# Binding around an exposed phenylalanine of ThiS

A phenylalanine on a β-strand, surrounded largely by small side chains, marked this binding site on ThiS, a thiamine biosynthesis protein from Gammaproteobacteria. The binder was a miniprotein of 94 residues.

Target sequence: MRVLVNGKPISLASRNISLLNLISEKSIAIEGCAIAINGHILPRNIWGETILTDGDQISLFQAIAGG

Starting binder: SEKRYERAAKKVVKLAAKNFGKYISEKKLERIRKKLFKKLPARRAFIDFALRVSLILMLLSGGDKKVIKKFSNIVKKVYKKEIGAPFSFRMIGQ

Computed backbone of the complex, before any changes:
Amino acid sequence: MRVLVNGKPISLASRNISLLNLISEKSIAIEGCAIAINGHILPRNIWGETILTDGDQISLFQAIAGG
Amino acid sequence: SEKRYERAAKKVVKLAAKNFGKYISEKKLERIRKKLFKKLPARRAFIDFALRVSLILMLLSGGDKKVIKKFSNIVKKVYKKEIGAPFSFRMIGQ
Repeated sequence: MRVLVNGKPISLASRNISLLNLISEKSIAIEGCAIAINGHILPRNIWGETILTDGDQISLFQAIAGG
Repeated sequence: SEKRYERAAKKVVKLAAKNFGKYISEKKLERIRKKLFKKLPARRAFIDFALRVSLILMLLSGGDKKVIKKFSNIVKKVYKKEIGAPFSFRMIGQ
């Protein structure tokens, strides 16, 4: 299965991988993150139940704020 | 104080509307800002505001990295001036 993450193709070994599993594989702290899939911004509370589909376009940003 | 974060977000609204008005209007930016600052503590509201606008600009610009970098620089400069601390974005997945 292949998805686009910020415009870059990423190959995934399994089908039925969740958005939260993808975040874990990239070693991303979920605090201060925002995600959109296929043009839709996803609230954090549904990330664990969101299953990725072949060809999904994922936009993923992390903010790092001092202070 | 909490007022510094909202002042910073208002400044980002004006600068973003000036620089990215073809993607998103000042009225829409202000609506997003007001909604977040009503629901969240000020520091978190600013962070979520900046992230949401970044996502909107990424989607509407078709992933134009120059647009995203320009917005990131606006936020970084405003946050440094109003809060006195660094702010950066990281595009994850590389």

That phenylalanine was target F61. In the starting design, the binder's third helix lay across it and across the neighbouring target strand, A34 to A36. A short binder strand and its flanking loops made backbone hydrogen bonds along target L60, Q62, I64 and G66.

All structures here, and the direction of every change in binding, came from computation and were not checked by measurement. Each round mutated the best design so far, called the incumbent, and was judged against it.

## The binder's strand and tail

Round 1 made Q94→E at the binder's C-terminus, where the glutamine only grazed target N6 and K8. Binding was expected to be on par with the incumbent's, and the mutation was not kept. The glutamate found no lasting partner. A nearby lysine might suggest a salt bridge, but the end of the chain was probably too mobile to hold one.

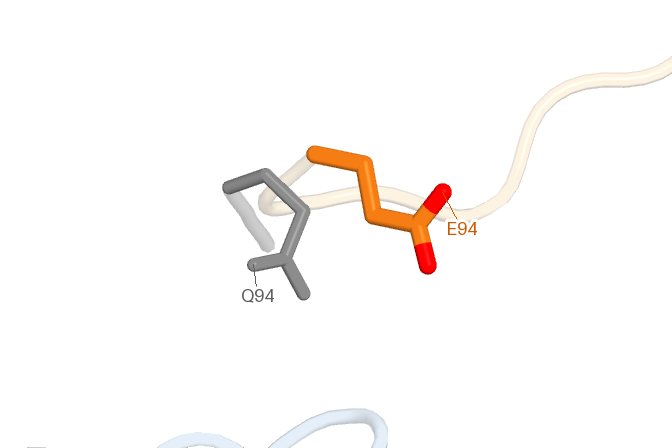
Q94→E, with the old binder laid onto the new pose and no target residue near enough to draw; close-ups show old side chains in gray, new ones in orange and target residues in blue. The close-ups each come from a single predicted structure, whose polar contacts are dashed; the description keeps to bonds found in a majority of the models.

Round 2 made F87→R in the binder's strand, whose phenyl ring had rested on target A63 and A65. The mutation was predicted to compromise affinity severely, so F87 stayed. The variant could not be placed reliably on the target. Alanines offer a low, nonpolar surface, which probably suited a flat ring and gave a charged group nothing in return for shedding water.

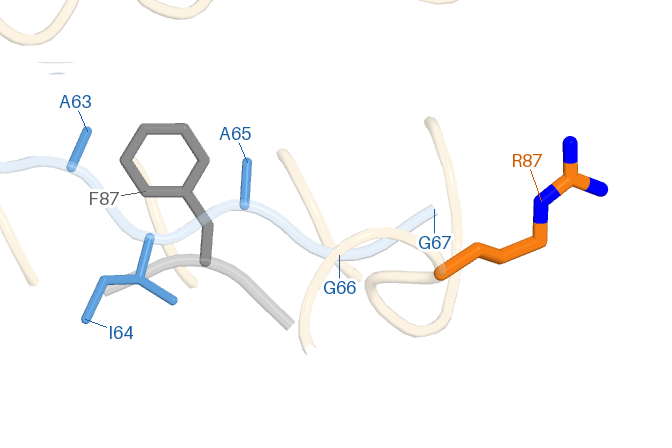
F87→R, with the variant laid onto the earlier design's pose beside target A63 to G67.

Round 3 combined S54→F in the third helix with G93→F in the tail. The serine had scarcely reached target F61, and the glycine had brushed target V5 and K8. Introducing the pair increased predicted affinity, and the variant became the incumbent. Binder F54 now lay against target F61, while binder F93 still only skimmed V5 and K8. Binder I92 also gained contact with F61, and binder I68 lost it. Aromatic packing around F61 was a plausible cause, but neither mutation was tested alone.

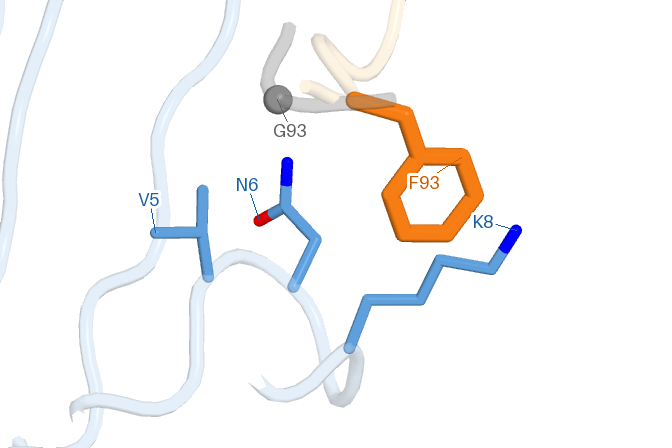
G93→F beside target V5, N6 and K8.

Round 4 made I92→P in the tail. The isoleucine had touched target I28, L60, F61 and Q62, and its backbone had hydrogen-bonded to target N6 and L60. The modelled interface was plausibly more stable afterwards, and P92 was carried forward. Proline kept the packing but gave up those hydrogen bonds. Elsewhere, binder D48 formed a salt bridge with target R44, and binder R90 settled against target Q62. Proline has no amide hydrogen to donate, but its ring restricts the backbone, which may have lowered the cost of ordering the tail.

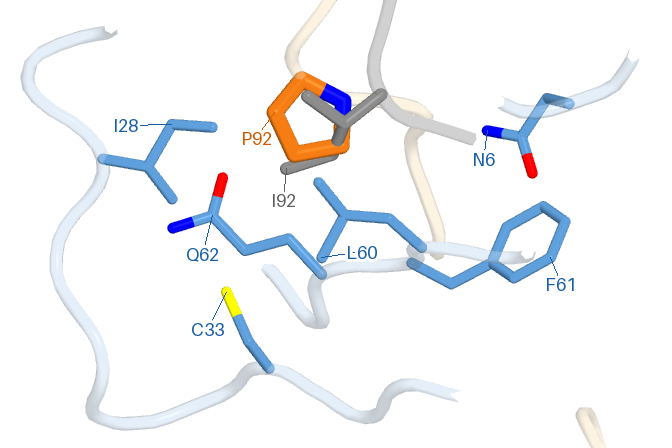
I92→P among target N6, I28, L60, F61 and Q62.

Round 5 paired Y79→F, in the fourth helix, with P92→R. The tyrosine had hydrogen-bonded to the backbone of target G66, and the proline had sat against target I28 and L60 to Q62. Computed binding deteriorated, and the incumbent stood. Binder F79 touched target A65 but lacked the hydroxyl for the old bond. Binder R92 recovered the backbone bonds to target N6 and L60, yet lost target I28 and F61. The missing hydroxyl, the poorer tail packing or both could have been responsible.

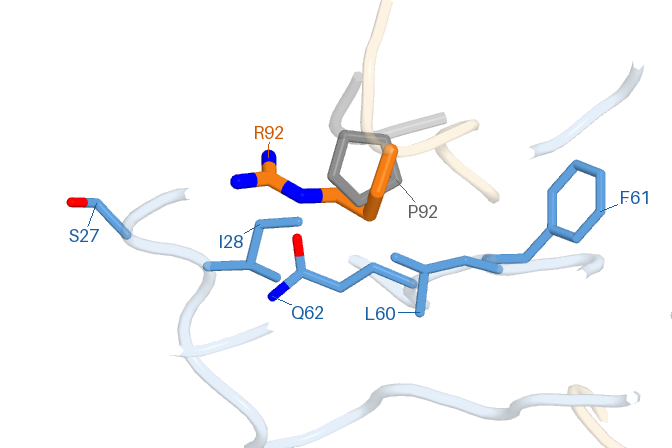
P92→R near target I28, L60, F61 and Q62.

Round 6 made P92→Q and F93→V. In the incumbent, the proline held the contacts just described, and binder F93 by now lay on a largely nonpolar patch of target V5, L22, K26, I28 and L60. Given these mutations, the binder was predicted to bind worse, and neither was kept. Binder Q92 hydrogen-bonded to target N6, L60 and Q62 but left I28 and F61, while binder V93 reached only target K8. The added hydrogen bonds apparently did not repay the lost nonpolar burial.

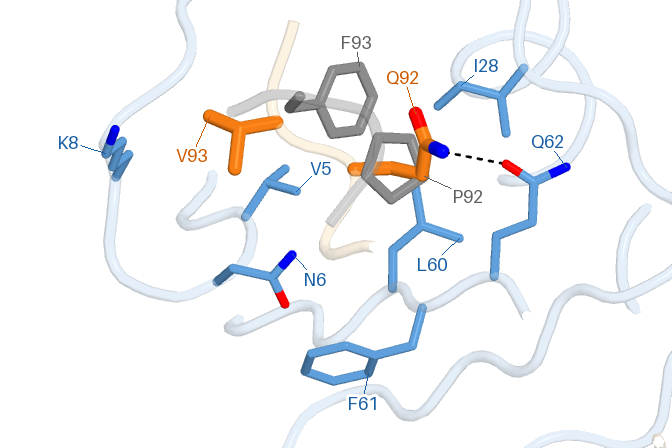
P92→Q and F93→V with target V5, N6, K8, I28 and L60 to Q62.

## The helix across the target's sheet

Round 7 made L51→M and I56→F. The leucine had covered target G32 to A34 and F61 to A63, and the isoleucine had touched target I41. Binding was expected to be weaker than the incumbent's, so both were dropped. Binder M51 no longer met target G32 or C33, and binder F56 simply kept I41. The salt bridges from binder R44 to target E31 and from binder D48 to target R44 disappeared. Longer or bulkier side chains may have disturbed the seating of the helix, though their effects could not be separated.

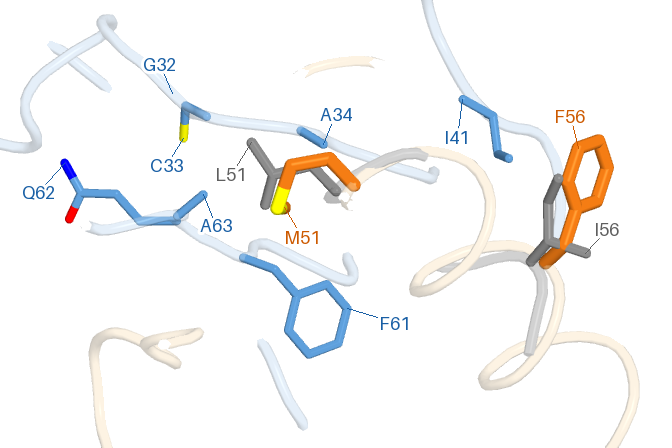
L51→M and I56→F against target G32 to A34, I41 and F61 to A63.

Round 8 joined L59→Q in the helix to M91→F in the tail. The leucine had rested on target A36, G39 and I41, and the methionine on target N6 and F61. The pair compromised predicted affinity and was set aside. Binder Q59 traded its packing for a hydrogen bond to the backbone of target G39, and binder F91 retained only F61. The same salt bridges were lost as in round 7. A polar amide probably suited this nonpolar patch poorly, although the change at binder position 91 may also have mattered.

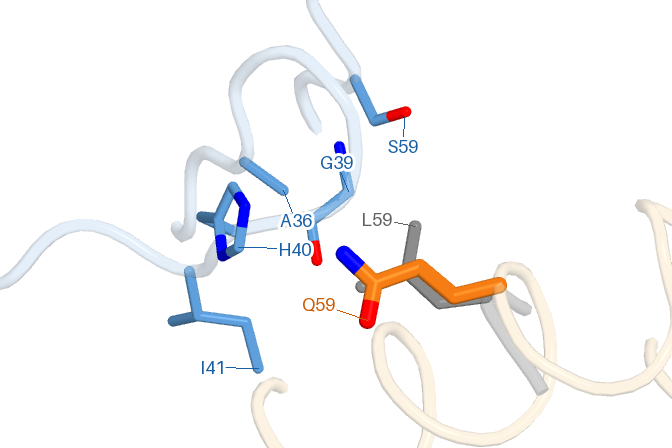
L59→Q beside target A36, G39 and I41.

Round 9 made L51→V alone, shortening the side chain that spanned target G32 to A34 and F61 to A63. Introducing valine increased predicted affinity and gave a new incumbent. Binder V51 released target G32 and C33 but held the rest. Binder P86 gained contact with target G66, binder F89 with target A63, and binder Q94 hydrogen-bonded to target K8, although the salt bridge to target E31 was lost. In this background, the smaller residue may have let the binder's strand settle closer.

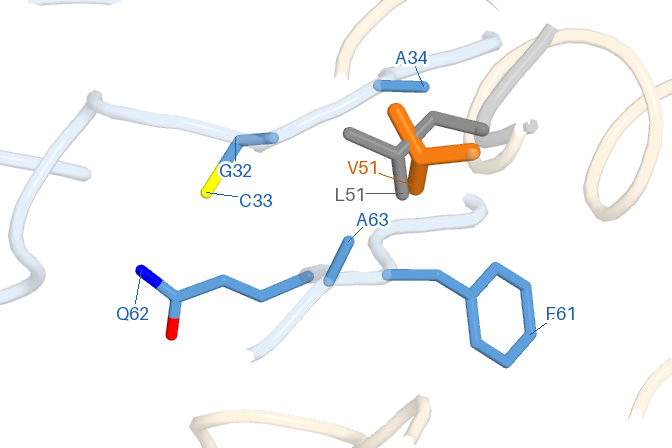
L51→V over target G32 to A34 and F61 to A63.

Round 10 made V51→M and P92→A. The valine had touched target A34 and F61 to A63, and the proline target I28 and L60 to Q62. The modelled interface was plausibly far less stable, and the incumbent remained. Binder M51 kept the valine's partners, while binder A92 regained the backbone bonds to target N6 and L60 but lost I28. Binder Y79 and F89 also came away from target A65 and A63, respectively. Crowding by methionine and a looser tail would both fit the earlier rounds, but neither was isolated.

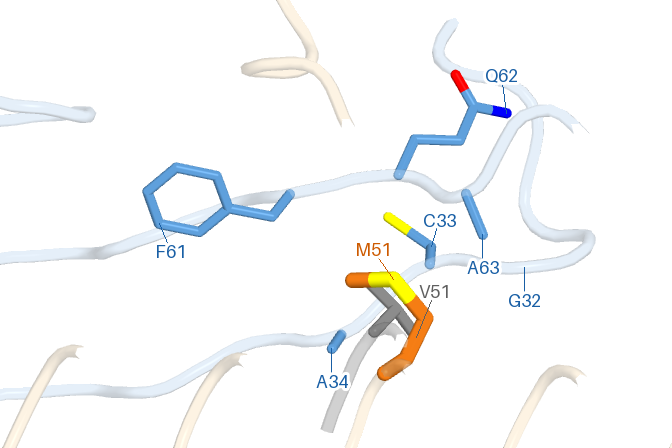
V51→M facing target G32 to A34 and F61 to A63.

## Around target F61 and along its strand

Round 11 made M91→R, where the methionine had lain against target N6 and F61. Computed binding held steady, so the incumbent kept M91. Arginine touched the same residues, although binder Q94 lost its bond to target K8. The aliphatic stem of arginine could probably stand in for methionine while its charge stayed in water.

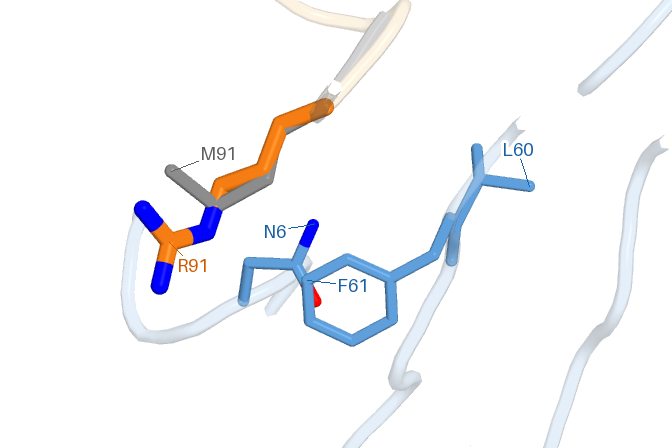
M91→R next to target N6, L60 and F61.

Round 12 made F54→P and F93→G. The first ring had leaned on target F61, and the second on target V5, L22, K26 and I28. With these mutations the binder was predicted to bind far worse, and both phenylalanines stayed. Binder P54 still touched F61, but binder G93 only brushed target V5 and K8, and packing was lost at target A63, A65 and G66. Proline tends to distort a helix, and glycine left the nonpolar patch uncovered, so either could have contributed.

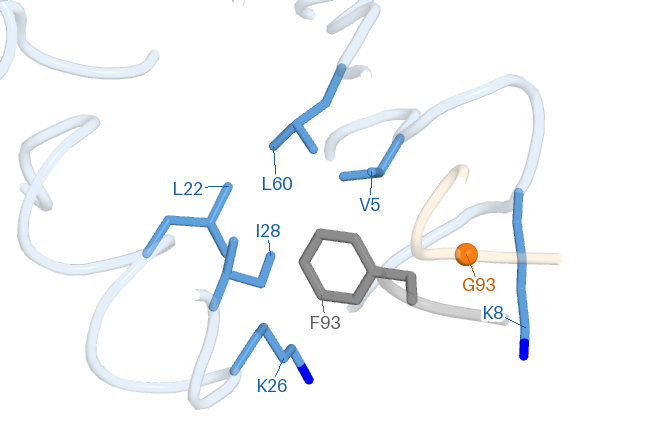
F93→G with target V5, K8, L22, K26, I28 and L60.

Round 13 made R90→K in the binder's strand. The arginine had paired its backbone with target Q62 and lain along target Q62 and I64. Binding was expected to match the incumbent's, and R90 was retained. Lysine reproduced these contacts, suggesting that either long, positively charged side chain could serve.

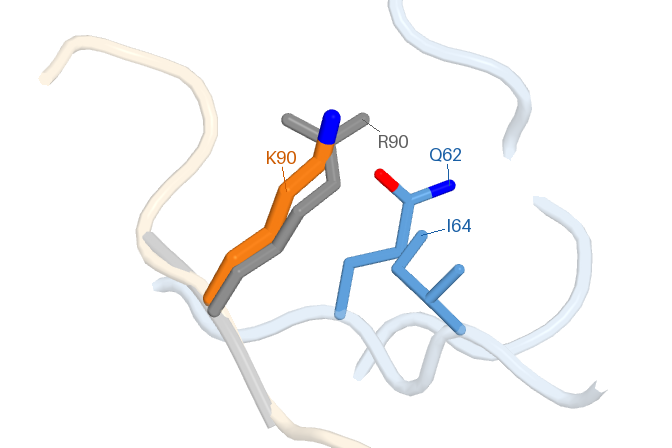
R90→K alongside target Q62 and I64.

Round 14 combined M58→H in the third helix with M91→R. Both methionines had touched target F61, and the second also target N6. The pair boosted predicted affinity, and the variant became the incumbent. The new residues kept the same partners, while binder Q94 lost its bond to target K8, so the contacts did not explain the gain. Because M91→R alone had been neutral in the same background, the histidine was probably responsible, by itself or together with the arginine.

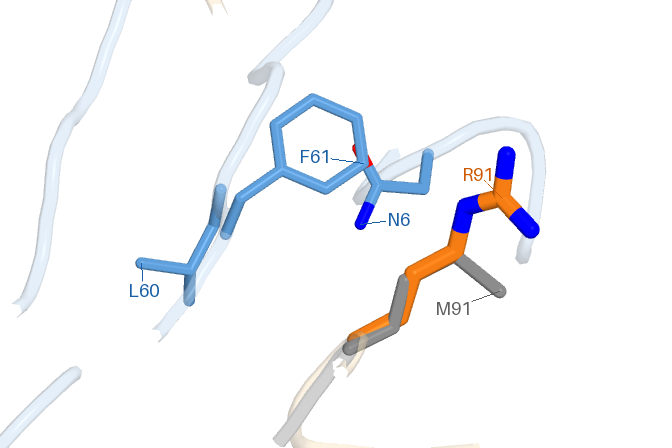
M91→R beside target N6, L60 and F61.

Round 15 made V51→L and F54→I. The valine had covered target A34 and F61 to A63, and the phenylalanine had met target F61. Introducing both left predicted affinity about unchanged, and neither was adopted. Binder L51 reached target G32 and C33 again, and binder I54 kept F61, now joined by binder I68. Binder F93, however, lost target L22 and L60. Gains and losses may have cancelled, and valine's earlier advantage may have depended on its neighbours.

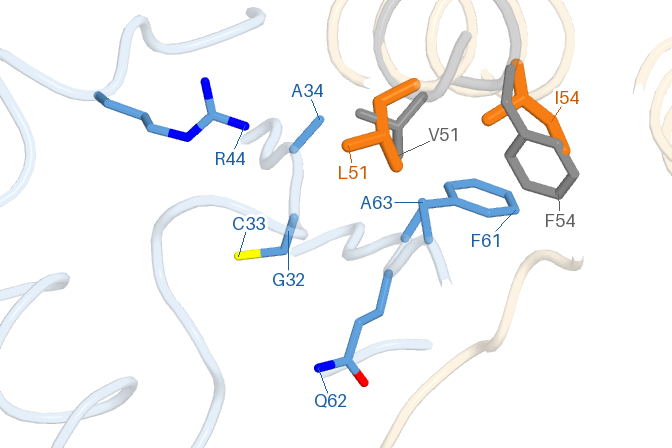
V51→L and F54→I near target G32 to A34, R44 and F61 to A63.

Round 16 made S88→R and F89→D in the binder's strand. The serine's backbone had paired with target I64, and the phenylalanine had rested on target A63. The modelled interface was plausibly much less stable, and the variant was discarded. Neither new residue held a steady contact, and the binder shifted, losing further interactions with target I64, G66 and G67. Charges beside this nonpolar stretch may have disrupted the strand pairing, particularly as aspartate is a poor strand former, but the mutations were only tested together.

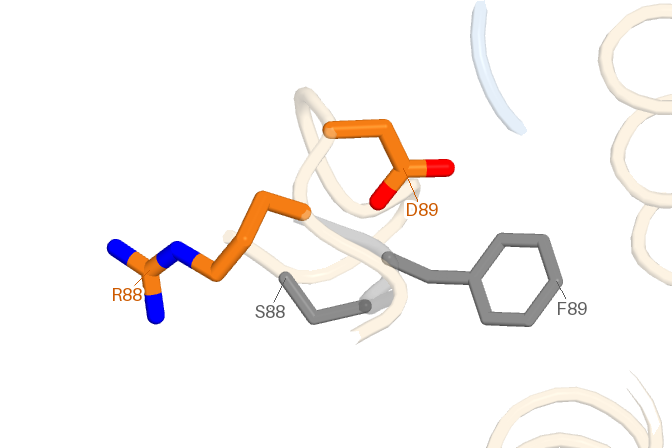
S88→R and F89→D, with the old binder laid onto the new pose and no target residue near enough to draw.

## The whole interface

The best design came from round 14 and carried L51→V, S54→F, M58→H, M91→R, I92→P and G93→F. It was predicted to bind far better than the starting design, with a confidently modelled interface.

Final binder: SEKRYERAAKKVVKLAAKNFGKYISEKKLERIRKKLFKKLPARRAFIDFAVRVFLILHLLSGGDKKVIKKFSNIVKKVYKKEIGAPFSFRRPFQ

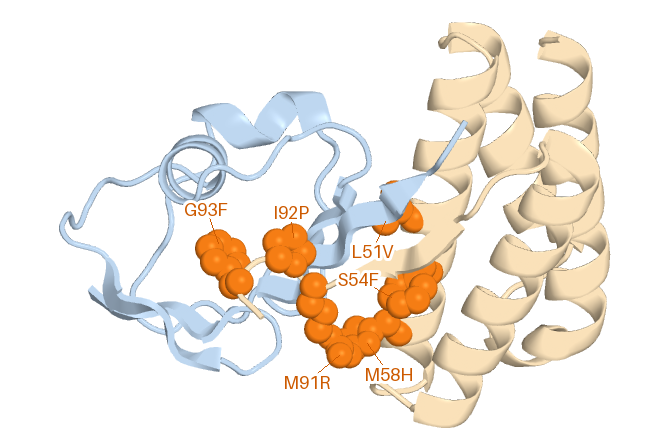
The whole final complex, with the target in pale blue, the binder in pale orange and the side chains that differ from the start as orange spheres.

The predictions favored a binder that surrounded target F61, here with binder V51, F54, H58 and R91. Binder position 51 suited a branched nonpolar residue, and position 54 a substantial hydrophobic one. Farther along the helix, binder L55, I56 and L59 supplied nonpolar cover for the surface around target A36 and I41.

They also favored backbone pairing from binder P86, S88 and R90 to target G66, I64 and Q62, with lysine tolerated at position 90. Binder F87 and F89 laid aromatic rings over the target's alanines, while binder R43 and Y79 hydrogen-bonded to the backbone at the target's C-terminal end. In the binder's tail, the preferred combination was a rigid proline at 92 and a large aromatic at 93, both reaching target I28 and L60.

The clearest thing to avoid was arginine at binder position 87. With less certainty, since they came in pairs, the predictions also disfavored charges at binder positions 88 and 89, methionine at 51, proline within the third helix, a small residue at 93, and trading nonpolar packing for hydrogen bonds at 59 or 92.